Nanobody design against a Cytophagales STAS/SEC14 domain-containing protein

A loop glutamine stands out on the target, a STAS/SEC14 domain-containing protein from Cytophagales, as the place where the starting nanobody's CDR1 and CDR3 converge. Nothing here has been measured: all structures and effects on binding are computed predictions.

Target sequence: MIENSTIQLQYRPDLHVLVARWTAQSASDAIEAGYQALEQATQQYQAHRLLVDVRRRPVPTPEQAHWIAHVWLPQVAAACSPVRLRLAYLLSPAYEHSLQNAPSLQPSLQAVLAPNLPYDLRTFVEESAAMEWLQQG

Starting nanobody: EVQLVESGGGLVQAGESLRLSCAASGSIAGADFLGWYRQPPGKQREGVAAIIPGDEIHYAESVKGRFAISKANAKNTVYLQMNSLRPEDTAVYYCKVNIEGQTYWGQGTQVTVSS

Numbering runs sequentially along each chain and follows no antibody scheme. At the start, binder Phe33, Lys96 and Asn98 meet that glutamine, target Gln46. CDR2 lies across target His16, His48, Arg49, Pro82 and Val83, while the binder's framework Tyr37 hydrogen-bonds to the backbone of target Ser81. Each design makes replacements in the current lead, the best nanobody so far, and is compared with it.

1. Problem: In CDR2, Pro53 rests against target His16, and His58 against target Val83. What does P53S+H58Y do? Solution: It brings a large predicted loss, and no reliable binding position emerges. Serine may loosen a loop that proline stiffens, or tyrosine may be too long, but the effects cannot be separated.

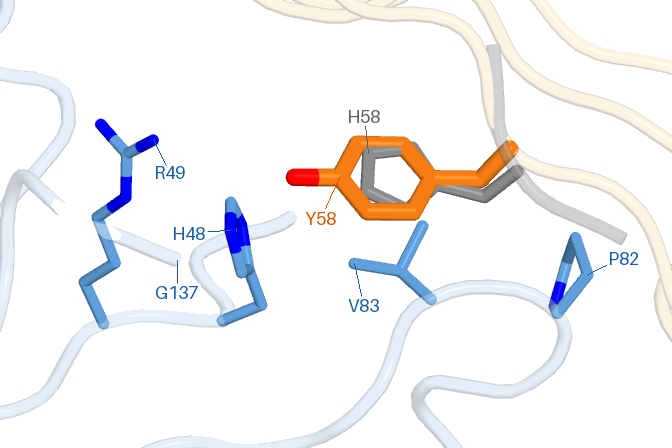
H58Y is shown with the old side chain in gray, the new one in orange, and target residues including Pro82 and Val83 in blue. Dashes in these pictures mark polar contacts in a single prediction; the description keeps to bonds found in a majority of the models.

2. Problem: CDR2's Ile52 sits against target His48 and Val83, while its Glu56 forms a salt bridge with target Arg49. How does I52N+E56R fare? Solution: It is predicted to bind far worse, and its placement is uncertain. Asparagine may weaken a nonpolar contact, and the new arginine could repel the target's.

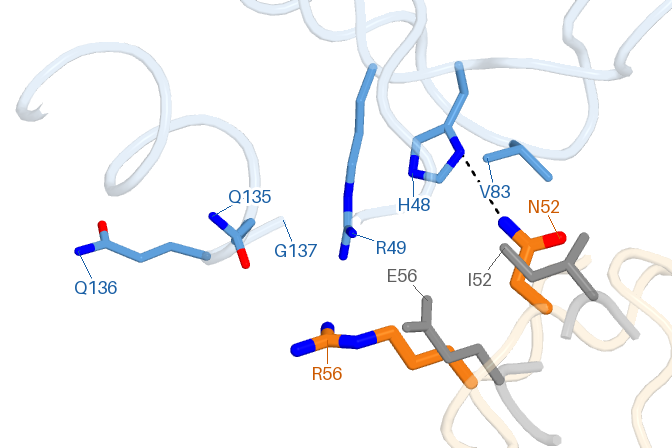
I52N+E56R is shown near target His48, Arg49 and Val83.

3. Problem: E56W puts a large aromatic ring in place of the CDR2 glutamate paired with target Arg49. What follows? Solution: The predicted effect is positive, and this design becomes the current lead. Trp56 lies against target Gln136 and Gly137. Binder Tyr37 gains contact with target Pro82, and binder His58 hydrogen-bonds to the backbone of target Arg84. Meanwhile, binder Phe33 and Asn98 stop packing against target Gln46, and binder Ala50 eases off target Pro82. Covering the end of the target chain, together with these shifts, seems to outweigh the salt bridge.

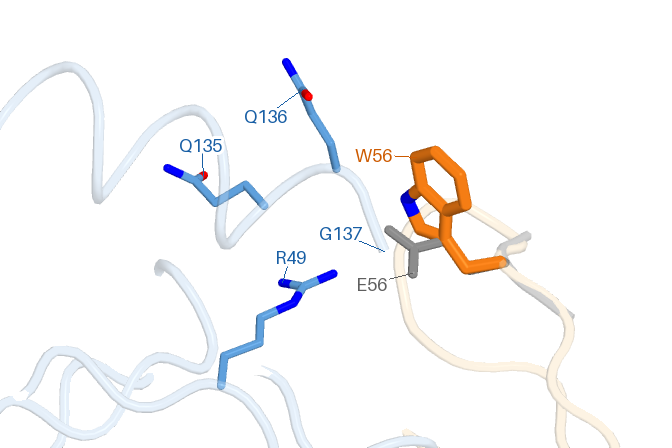
E56W is shown near target Arg49, Gln136 and Gly137, with the old binder laid onto the new pose.

4. Problem: Asp32 in CDR1 grazes target His16, and Ile52 in CDR2 contacts target His48 and Val83. What is the effect of D32N+I52F? Solution: The pair is predicted to be very harmful, leaving no dependable model of the complex. Phenylalanine may not fit the space isoleucine fills, though losing the aspartate's charge could also matter.

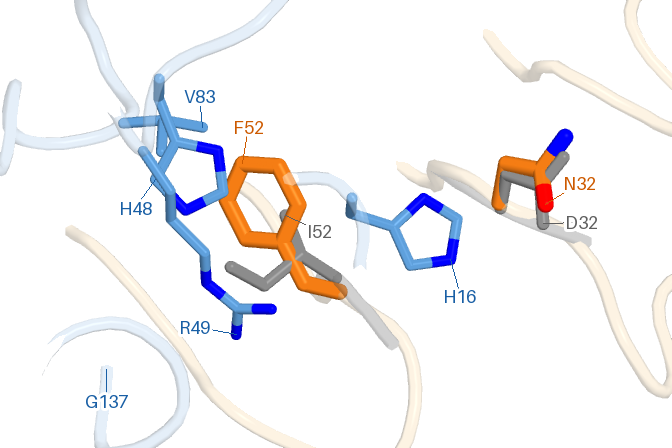
D32N+I52F is shown near target His16, His48 and Val83.

5. Problem: Ala50 in CDR2 lies just within reach of target Pro82 and Val83. What happens when A50S adds a hydroxyl? Solution: The predicted loss is large, and the binder cannot be placed with confidence. So light a contact hardly explains this, but a polar group may be costly to bury beside nonpolar side chains.

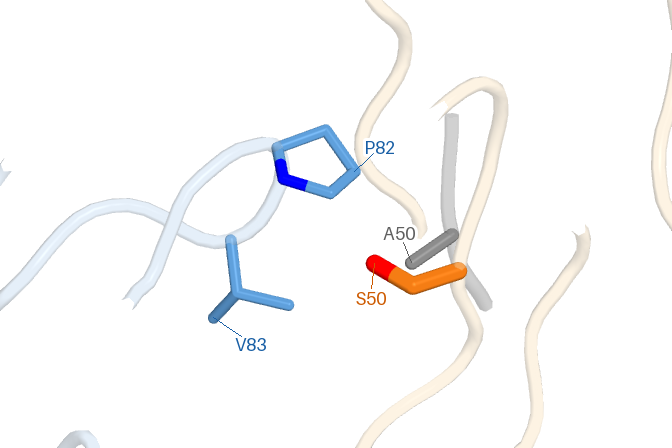
A50S is shown beside target Pro82 and Val83.

6. Problem: Binder Asp32 brushes target His16, and Lys96 in CDR3 hydrogen-bonds to target Gln46. How does D32V+K96R compare? Solution: It is predicted to bind much worse. Yet Val32 packs against target His16, Arg96 keeps the hydrogen bond, and binder Phe33 gains contact with target Val83. The contacts do not account for the result, and neither replacement can be singled out.

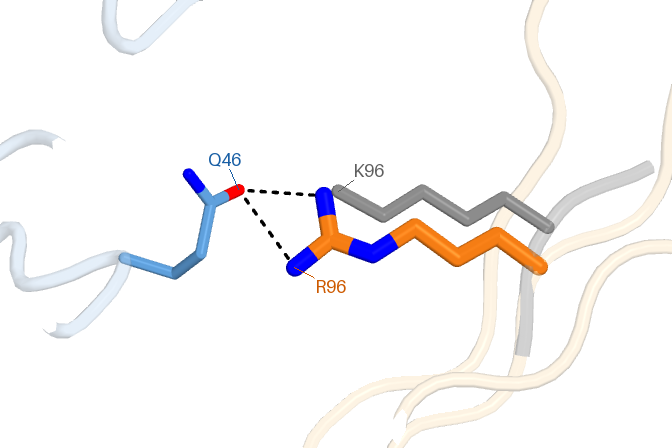
K96R is shown beside target Gln46.

7. Problem: In the current lead, Asn98 of CDR3 hydrogen-bonds to target Gln46. What does N98Y bring? Solution: It brings a large predicted gain and joins Trp56 in the current lead. Tyr98 lies against target Gln46, and binder Phe33 now meets target Val83. A broad ring probably suits the glutamine's flat amide and methylene groups better than a small polar partner does.

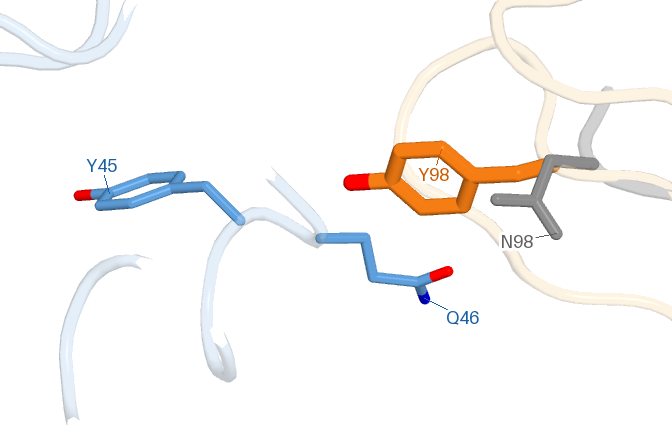
N98Y is shown beside target Tyr45 and Gln46.

8. Problem: Binder Asp32 has only a faint contact with target His16, as does CDR2's Tyr59 with target Pro82. What comes of D32S+Y59K? Solution: The predicted effect is strongly negative. Ser32 and Lys59 make the same faint contacts, so the interface offers no explanation. The old residues might help shape the binder's own loops.

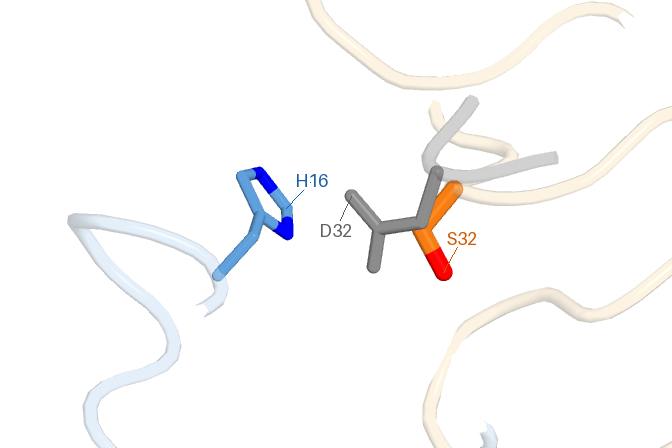
D32S is shown beside target His16.

9. Problem: Binder His58 lies against target Val83 and Arg84 and hydrogen-bonds to the latter's backbone. How does H58E fare? Solution: It is predicted to be very harmful, with no trustworthy binding position. Although glutamate could attract the arginine, this spot probably depends on ring packing and a backbone bond. Histidine can donate a hydrogen bond, which charged glutamate cannot.

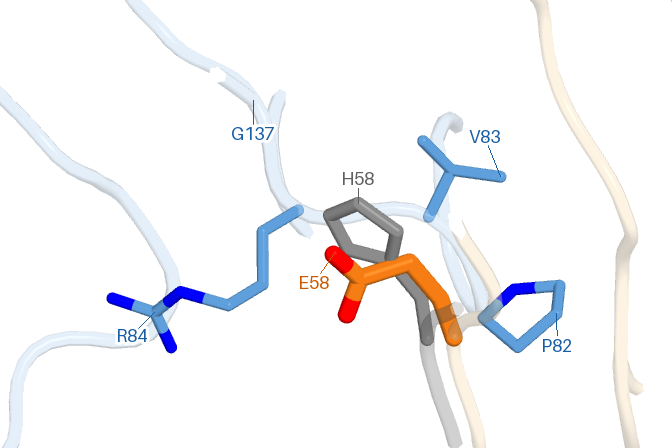
H58E is shown near target Pro82, Val83 and Arg84.

10. Problem: Binder Ile52 presses on target His48 and Val83, while binder Tyr59 skims target Pro82. What does I52Q+Y59W do? Solution: A large predicted loss follows, and the arrangement of the complex is unclear. Glutamine, like asparagine and phenylalanine, may fail to match isoleucine's compact nonpolar shape, though each comes with another replacement.

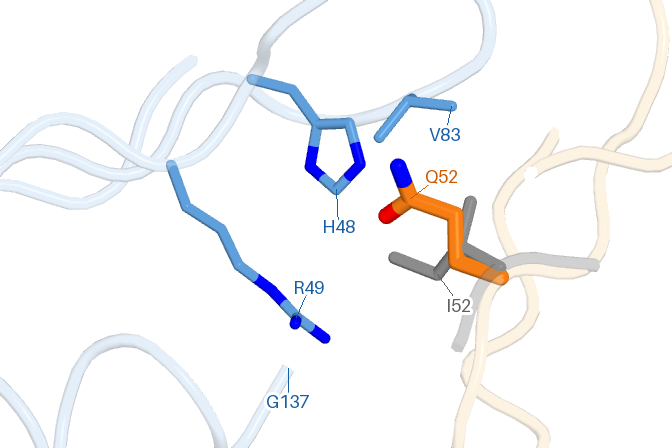
I52Q is shown near target His48 and Val83.

11. Problem: Binder Trp56 covers target Gln136 and Gly137. With binder Tyr98 now present, what is the effect of W56E? Solution: The design is predicted to bind far worse. The salt bridge to target Arg49 returns, and binder Tyr98 reaches target Tyr45 and the backbone of target Gln44. However, binder His58 loses its hold on target Arg84, and the backbone of binder Pro53 loses a hydrogen bond to target Arg49. As in design 3, tryptophan appears to seat CDR2 more favorably.

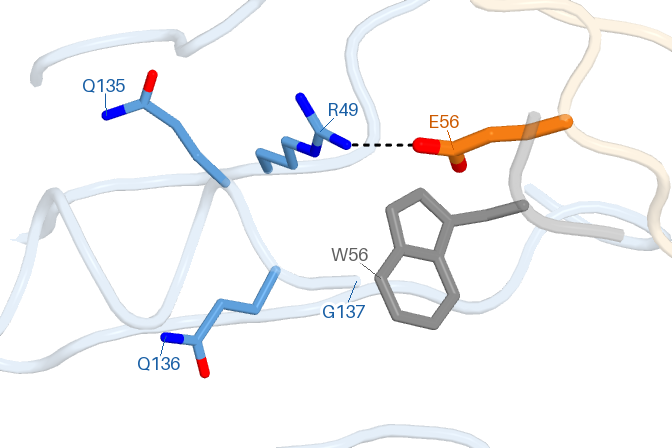
W56E is shown near target Arg49, Gln136 and Gly137.

12. Problem: Binder Pro53 touches target His16 and bonds through its backbone to target Arg49, while binder Tyr98 rests on target Gln46. What follows from P53Q+Y98T? Solution: The predicted effect is sharply negative, and no convincing complex emerges. Losing proline's rigidity, tyrosine's broad face or both could be responsible.

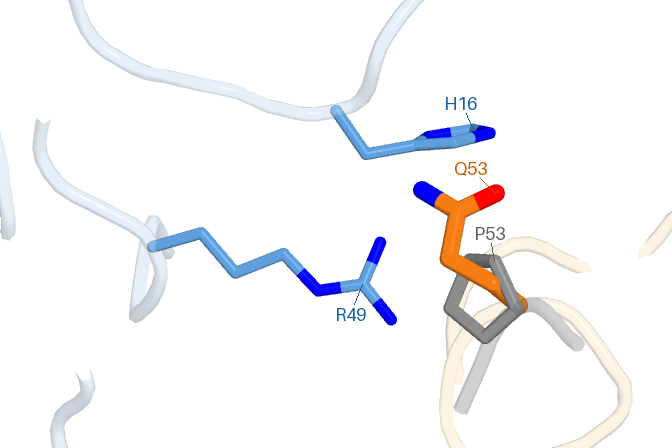
P53Q is shown near target His16 and Arg49.

13. Problem: P53A+Y98W puts a small residue at the same contact with target His16 and Arg49, and a larger ring at the contact with target Gln46. How does it compare? Solution: It is predicted to bind much worse, again without a reliable placement. Every design lacking binder Pro53 fares poorly, suggesting that it shapes the loop, but it is never replaced alone, and tryptophan may simply be too bulky here.

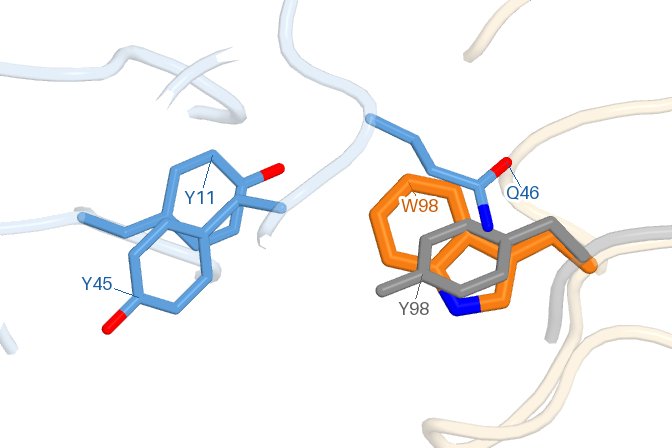
Y98W is shown near target Tyr11, Tyr45 and Gln46.

14. Problem: Binder Trp56 meets target Gln136 and Gly137, and binder His58 meets target Val83 and Arg84. What happens when W56Y+H58W changes both rings? Solution: The predicted loss is large, and the binding position is left in doubt. Being aromatic is apparently not enough: tyrosine may cover too little, or tryptophan may crowd the target loop.

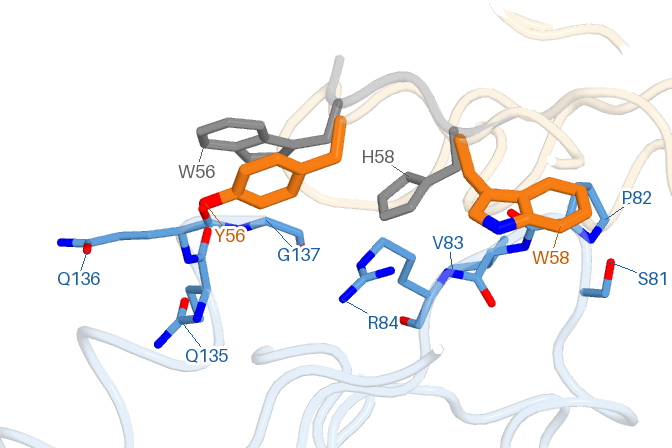
W56Y+H58W is shown near target Val83, Arg84, Gln136 and Gly137.

15. Problem: Asp32 in CDR1 only just reaches target His16. What does D32Y do on its own? Solution: It is predicted to be very harmful. Tyr32 packs against target His16, while binder Pro53 loses its backbone bond to target Arg49. Since designs with asparagine, valine or serine here also fare poorly, aspartate's negative charge may matter more than added packing.

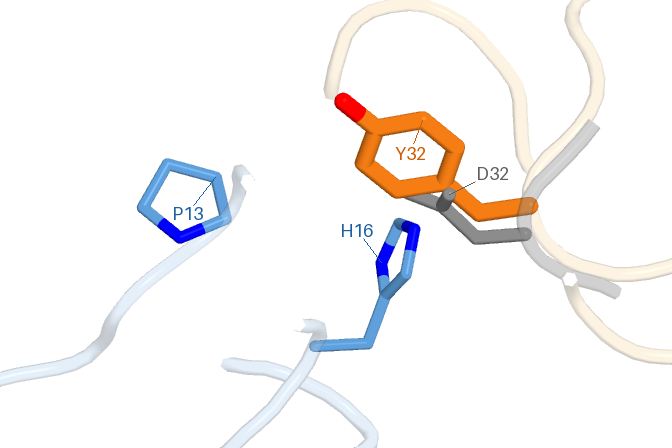
D32Y is shown near target Pro13 and His16.

16. Problem: Phe33 in CDR1 rests on target Val83, and Gly101 in CDR3 has no consistent target contact. What comes of F33L+G101R? Solution: The pair is predicted to be helpful, and both replacements enter the current lead. Leu33 only grazes target Val83, while Arg101 lies against target Tyr45. Arginine often sits well on an aromatic ring, which may explain the gain, although neither replacement is tried alone. The bond from binder Pro53 to target Arg49 disappears here too, so its loss probably does not explain design 15.

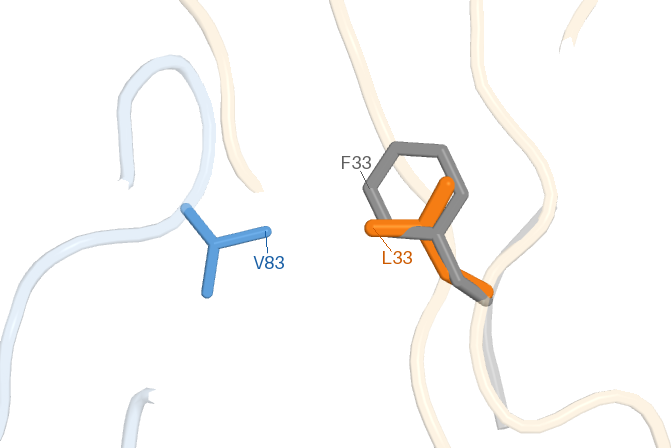
F33L is shown beside target Val83.

17. Problem: Binder Asp32 now hydrogen-bonds to target His16, and binder Tyr59 still skims target Pro82. How does D32S+Y59R fare? Solution: It is predicted to bind far worse. Ser32 merely brushes target His16, Arg59 stays marginal, and binder Thr103 loses a hydrogen bond to target Gln46. Binder Tyr98 gains contacts with target Gln44 and Tyr45, which seem not to make up for the missing bonds.

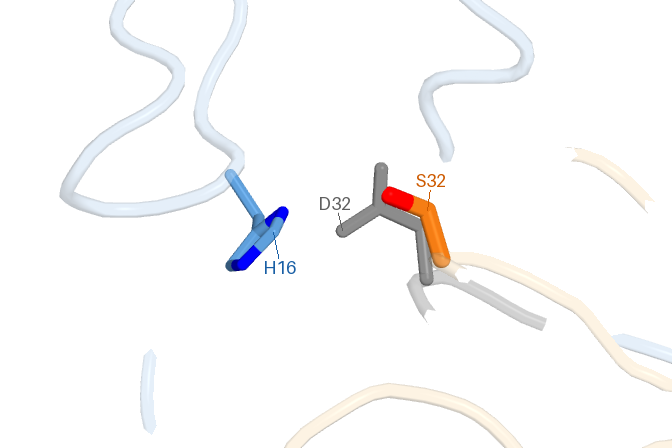
D32S is shown next to target His16.

18. Problem: In CDR3, Tyr98 lies against target Gln46 and Thr103 hydrogen-bonds to it. What is the effect of Y98P+T103E? Solution: The result is a large predicted loss. Glu103 bonds to and packs against the glutamine, but Pro98 hardly reaches it. Binder Asp32 and Lys96 lose their hydrogen bonds to the target, and binder Ile52 leaves target His48. Proline may distort CDR3 and shift the whole binder, though glutamate could contribute.

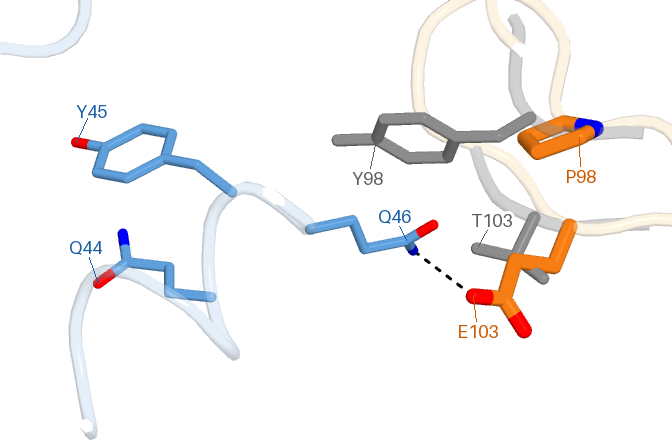
Y98P+T103E is shown near target Gln44, Tyr45 and Gln46.

The best overall is design 16, which carries F33L+E56W+N98Y+G101R. It is predicted to bind far better than the starting nanobody, and its interface is modelled with confidence.

Final nanobody: EVQLVESGGGLVQAGESLRLSCAASGSIAGADLLGWYRQPPGKQREGVAAIIPGDWIHYAESVKGRFAISKANAKNTVYLQMNSLRPEDTAVYYCKVYIERQTYWGQGTQVTVSS

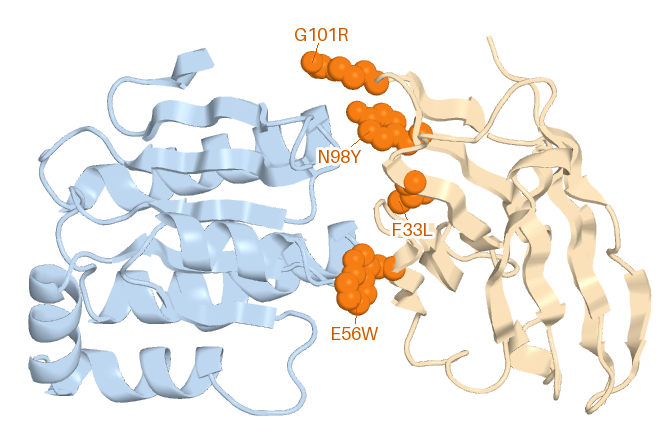
The whole final complex is shown with the target in pale blue, the binder in pale orange, and the side chains that differ from the start as orange spheres.

The predictions favor a binder that surrounds target Gln46 with a tyrosine ring at position 98 and hydrogen-bonding partners such as Lys96 and Thr103. In CDR2, they favor a broad Trp56 over target Gln136 and Gly137, His58 at target Val83 and Arg84, a compact nonpolar Ile52 against target His48 and Val83, and a small Ala50. Target His16 appears best served by binder Asp32 and Pro53. Binder Arg101 on target Tyr45 is favored in combination with binder Leu33, and the case for binder Ile52 and Pro53 likewise rests on paired replacements.

In the binder, the predictions argue against glutamate at 56 or 58, even with a target arginine nearby, and against a hydroxyl at 50 or trading Asp32 for more packing. They also caution against assuming that a residue with little target contact is free to change.